# Shaping a minibinder for a Streptomyces methyltransferase

Our target is a class I SAM-dependent methyltransferase from Streptomyces, or possibly one domain of it. The site is mostly helical, a hydrophobic patch bordered by charged side chains.

Here is the target: MSLDALQYAPDRFAAARQALRILKPGGRLVLTGWHPHTPGDGRLPLRHRHTDWRRVLRAAGFTDAHCASAPAWGAAYQGIYRTVLSLHAEPGSALAGLQGEARRRLPTAHLLHRVAVTAVRS

And here is our 68-residue starting binder: MDEEEFDKKIDEEIEELLRENPDSPHDPEPMGNAIRYGAEFFPDESEKRIKRFIRKVAKKFDARASSS

The binder's second and third helices cover target Y77, I80, V84, L87 and L98. Every structure and binding effect we discuss is computed rather than measured.

## N33E + R36L + R55M

Binder R36 hydrogen-bonds to target Y8 and Y81 and pairs with E101. Binder N33 grazes target Y8, and R55 meets target L87. If we introduce these mutations, we see about the same predicted binding, so we keep the start. L36 now lies against target W34 and Y77, E33 against Y8, and M55 against L87 and L95. Perhaps added packing offsets the lost polar bonds.

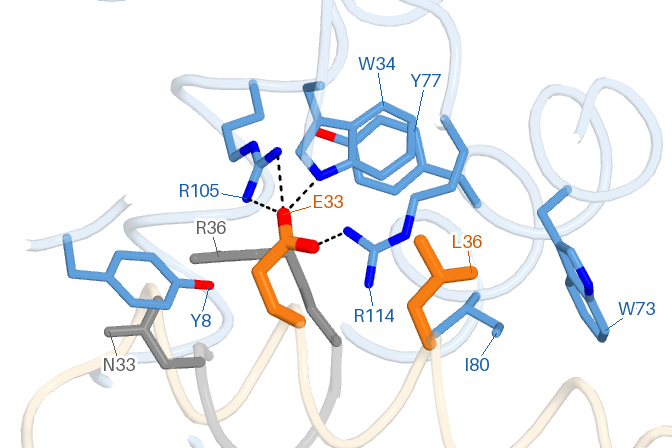
R36L and N33E near target Y8, W34 and Y77, with old side chains gray, new ones orange and target residues blue. Each close-up shows one of several predicted models, with close polar atoms joined by dashes; a bond that most other predictions lack is treated as absent in the text.

## E29T + F61L + D62E

Binder E29 forms a salt bridge with target R105, F61 brushes target A94, and D62 hydrogen-bonds to that alanine's backbone. The predicted effect is strongly unfavorable. No reliable pose emerges, so we can only suspect the loss of those polar links.

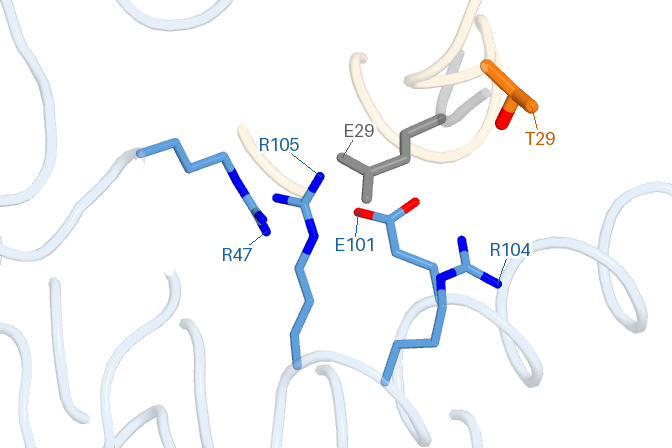
E29T beside target E101, R104 and R105.

## E29K + R36K + E40R + D62E

Binder E29, R36 and E40 pair with target R105, E101 and R114 respectively, while D62 holds target A94. Binding-wise, this variant is predicted to be impaired, and its placement is uncertain. Putting positive charges opposite arginines is a plausible cause.

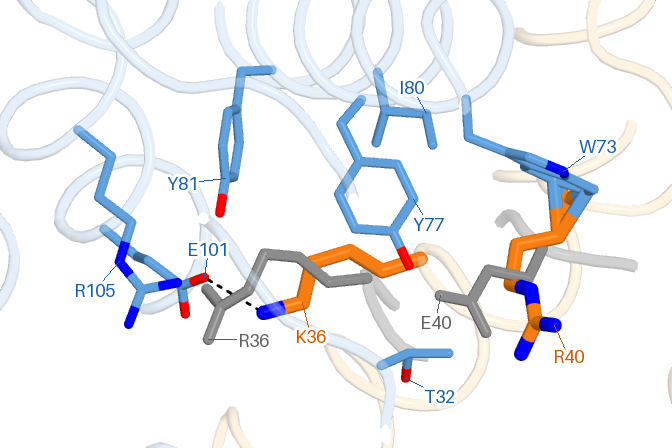
R36K and E40R near target W73, Y77 and E101.

## K8R + M31R + F42L

Binder M31 rests on target A94 and L98, while binder K8 and F42 make no lasting contact. With these mutations we see tighter predicted binding, and this becomes the best design so far. R31 keeps the same neighbors, and binder I35 gains target Y81. The contacts don't single out a responsible mutation.

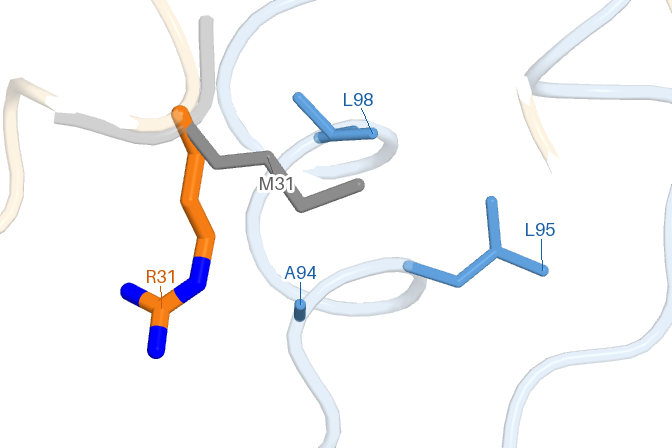
M31R beside target A94, L95 and L98.

## R31F + A39S + I54N

Binder R31 touches target A94 and L98, A39 touches target A76 and Y77, and I54 sits among target I80, T83, V84 and L87. The computed effect is very unfavorable, with no dependable pose. A polar asparagine may be costly in that largely hydrophobic patch.

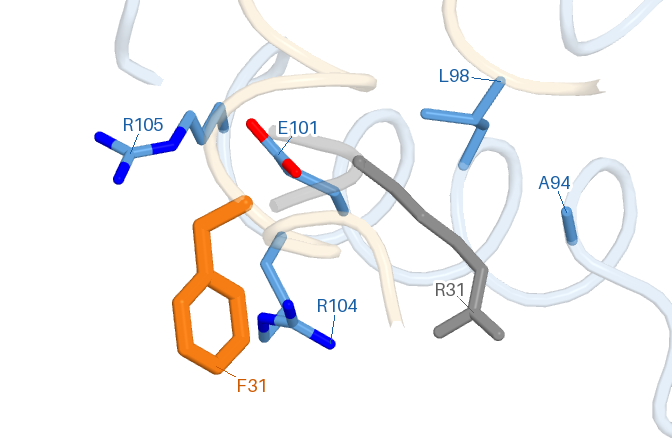
R31F overlaid on the earlier pose, near target A94, L98 and E101.

## R36E + P43T + R55K

Binder R36 now lies on target Y77, P43 skims target A72 and A76 from a loop, and R55 meets target L87. Binding-wise, the variant is modelled as badly impaired. Charge reversal at 36 may contribute, but without a settled pose we cannot tell.

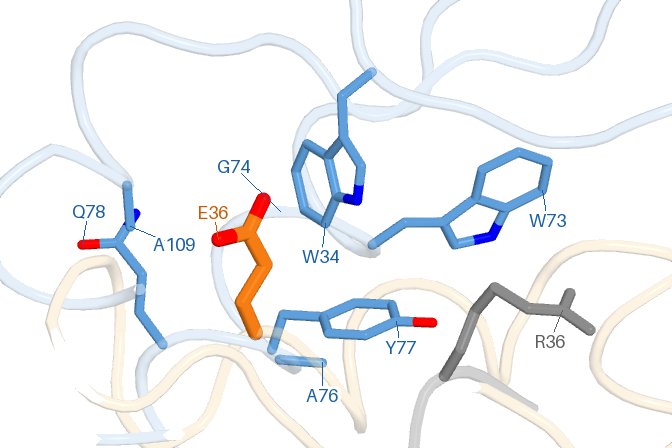
R36E overlaid on the earlier pose, near target W34, W73 and Y77.

## R36Q + I54R + R55N + D62E

Here we change binder R36, on target Y77, and third-helix residues covering target I80, V84, L87 and A94. What we see is far looser predicted binding and no clear placement. Burying a long, charged arginine at 54 is one likely difficulty.

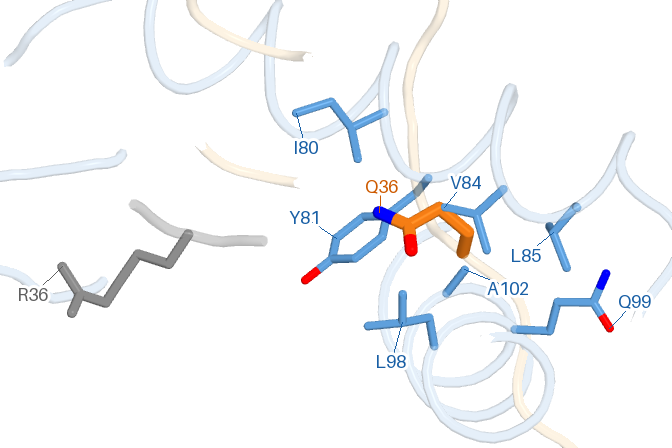
R36Q overlaid on the earlier pose, with target I80, Y81 and L98.

## G32S + N33Q + A39S

Binder G32 hardly reaches target L98 and E101, N33 has no stable partner, and A39 rests on target A76 and Y77. The predicted effect is favorable, and we carry all three forward. S32 hydrogen-bonds to target R105 and makes a backbone hydrogen bond with E101, which may explain the gain. Q33 grazes target D4, and S39 keeps alanine's neighbors.

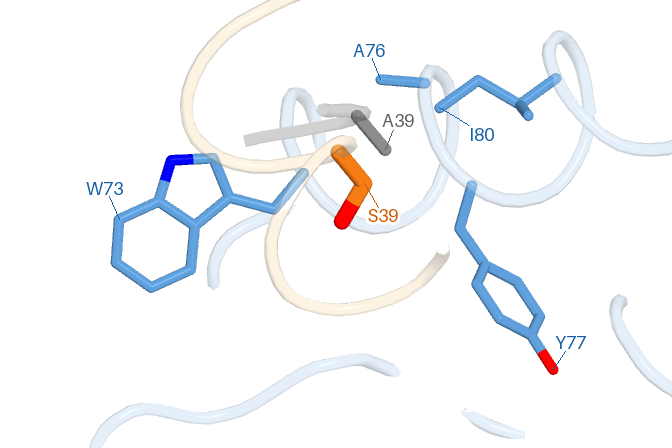
A39S among target W73, A76, Y77 and I80.

## I50T + K56L

On the binder's third helix, I50 contacts target I80 and T83, while K56 has no regular partner. Binding-wise, the variant is predicted to be improved, so we keep both. T50, branched like isoleucine but smaller and more polar, holds the same neighbors, and binder H26 gains target A5. These contacts offer no clear explanation.

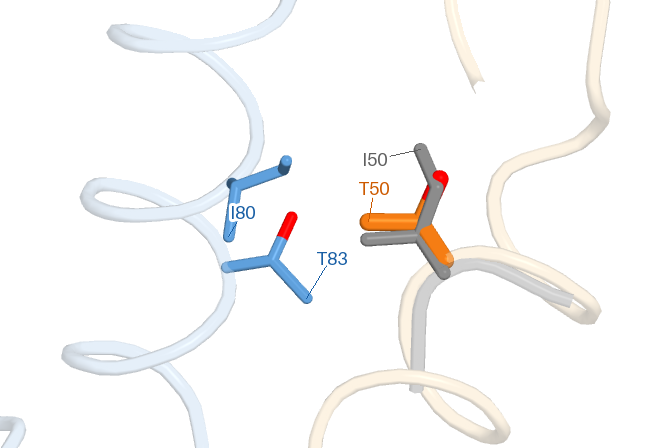
I50T beside target I80 and T83.

## I35V + R36L

Binder I35 nestles among target Y77, I80, Y81 and L98. By now, R36 forms a salt bridge with target D4 and a hydrogen bond with Y8. If we mutate both, predicted binding is much looser and the pose unresolved. Leucine was tolerated earlier, but arginine may matter more now that it reaches D4.

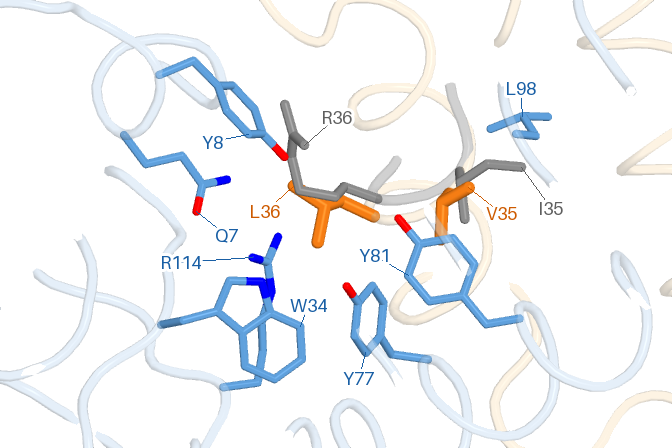
R36L and I35V near target Y8, W34, Y77 and Y81.

## K51M + F61W

Binder K51 lies along target T83 and L87, and F61 just reaches target A94. The modelled effect is strongly unfavorable. Tryptophan's bulk or the lost charge could be responsible, though we have no trustworthy pose to check.

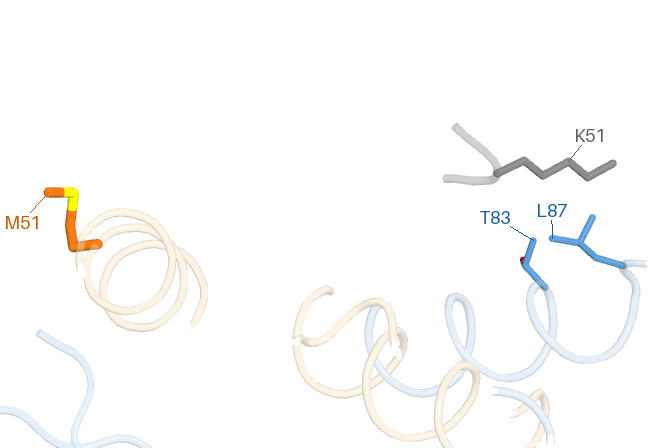
K51M overlaid on the earlier pose, beside target T83 and L87.

## H26L + R55F

Binder H26, in a loop, touches target A5 and A9, while R55 only brushes target L87. Binding-wise, the prediction is severely impaired, with no definite pose. Both side chains become more hydrophobic, but the contacts don't explain so large a loss.

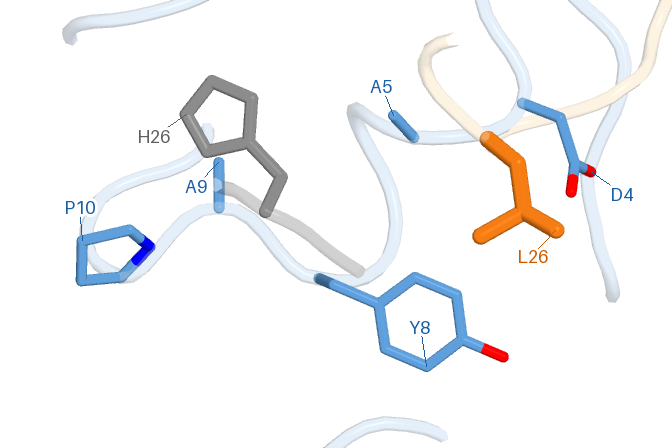
H26L overlaid on the earlier pose, near target A5, Y8 and A9.

## E20M + E29Q + R31G + V57I

Binder E29 pairs with target R104 and R105, and R31 now pairs with target E101. Binder E20 and V57 lack steady partners. With these mutations we see much looser predicted binding and no convincing pose. Removing both interface charges probably hurts, and glycine may also weaken the helix.

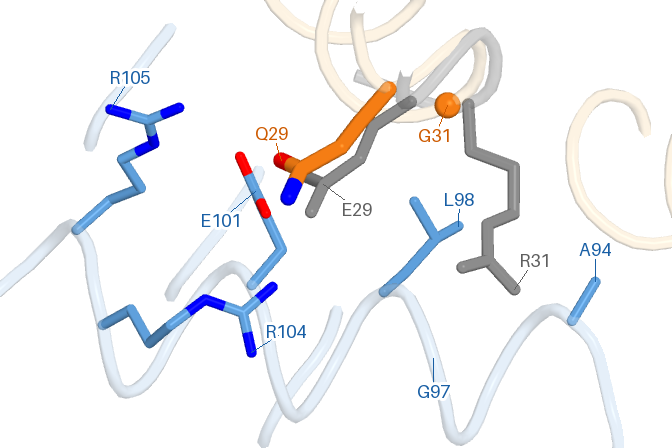
E29Q and R31G near target E101, R104 and R105.

## D27Y + Q33D + T50N

Binder D27 touches target Y8, Q33 skims target A5, and T50 meets target I80 and T83. The predicted effect is very unfavorable, leaving the placement in doubt. Tyrosine might crowd Y8, or asparagine might fit poorly against I80.

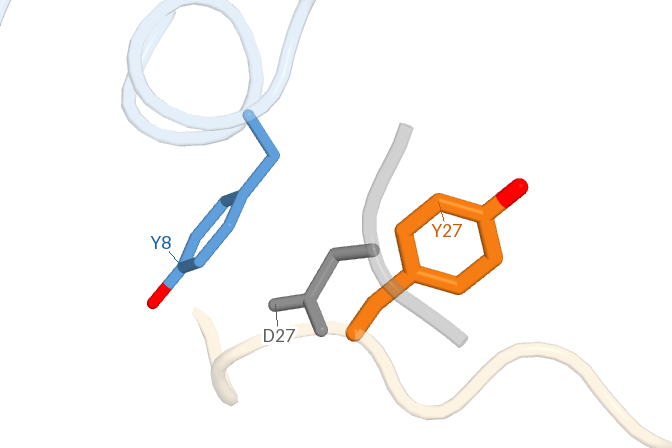
D27Y overlaid on the earlier pose, beside target Y8.

## H26Y + E29K + P43M

Binder H26 contacts target A5 and A9, E29 pairs with target R104 and R105, and P43 rests on target A72 and A76. Binding-wise, the variant is computed to be greatly impaired. We get no firm pose, but lysine facing those arginines suggests repulsion.

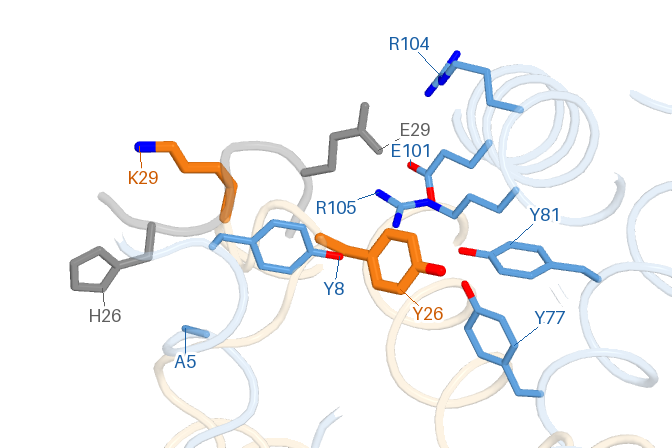
H26Y and E29K overlaid on the earlier pose, with target Y8, R104 and R105.

## E40P + D62N

Binder E40 leans on target W73, and D62 hydrogen-bonds to the backbone of target A94. If we introduce this pair, we see far looser predicted binding and no secure placement. Proline may distort the second helix, and asparagine may accept the hydrogen bond less well.

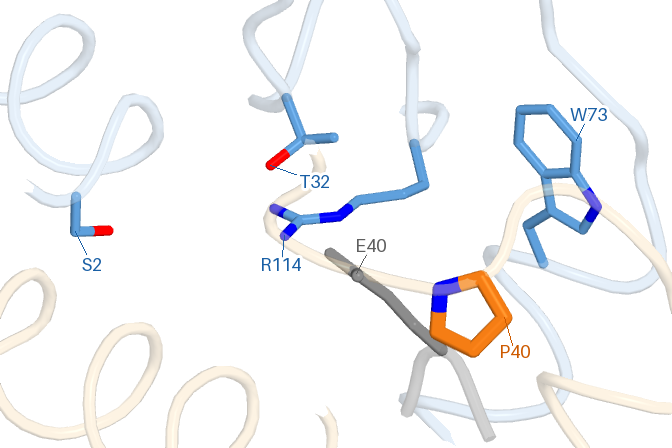
E40P near target W73 and R114.

## I35V + P43A + D44G + I54V

Binder I35 and I54 share target I80 in the hydrophobic patch, P43 touches target A72 and A76, and D44 has no lasting contact. The predicted effect is favorable, and we keep all four.

V35 retains target Y77, I80 and Y81, V54 retains target T83 and V84, and A43 retains target A72. Binder S32 gains a hydrogen bond to target E101, while E29 loses its bridge to target R105. Smaller side chains and a more flexible loop may let the helices settle differently.

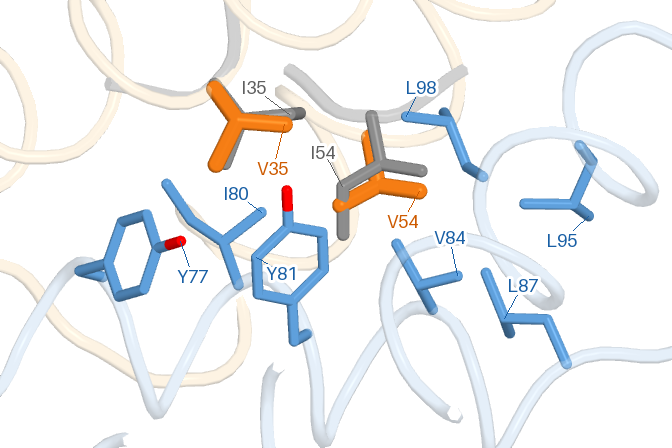
I54V and I35V among target Y77, I80, Y81 and V84.

## F6L + R36L

Binder F6 has no consistent target contact, while R36 still bonds to target D4 and Y8. Binding-wise, this variant is predicted to be impaired, so we set it aside. L36 rests against target Y8, W34 and Y77, but that packing apparently cannot replace the polar bonds here. F6L may also contribute.

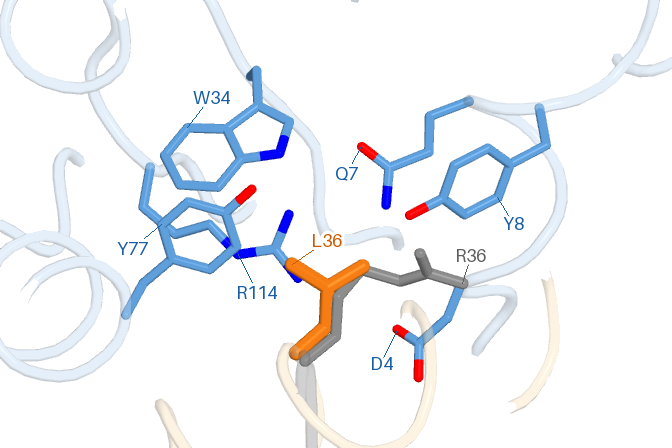
R36L near target D4, Y8, W34 and Y77.

## What this target wants

Our overall best combines K8R + M31R + G32S + N33Q + I35V + A39S + F42L + P43A + D44G + I50T + I54V + K56L. It is predicted to bind far better than the start, with a confidently modelled interface.

Here is its sequence: MDEEEFDRKIDEEIEELLRENPDSPHDPEPRSQAVRYGSEFLAGESEKRTKRFVRLVAKKFDARASSS

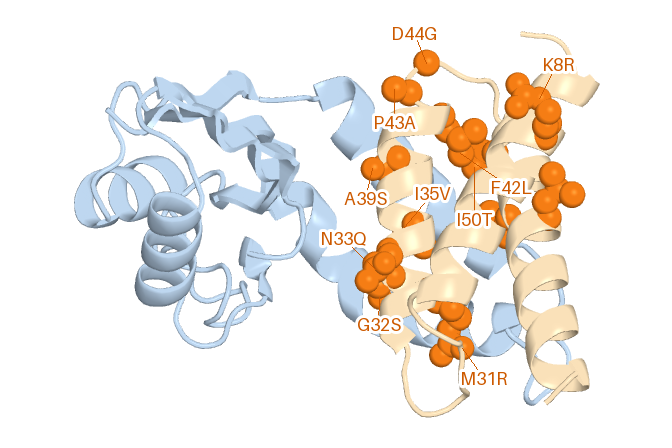
The whole final complex, with the target pale blue, the binder pale orange and side chains that differ from the start as orange spheres.

So what do the predictions favor? In the center, they favor modest side chains: binder V35, L42, T50 and V54 over target Y77, I80, Y81, T83 and V84, with binder S39 and A43 alongside. Farther along, binder K51 and R55 cover target L87, and A58 meets target L95.

Around that center, they favor matched polar groups: binder R31 with target E101, S32 with target E101 and R105, R36 with target D4 and Y8, and D62 with the backbone of target A94.

They disfavor variants with lysine at binder position 29, asparagine or arginine at 54, glycine at 31, proline at 40, or leucine at 36 once arginine there has engaged target D4. Since these mutations always come with others, each preference remains an inference.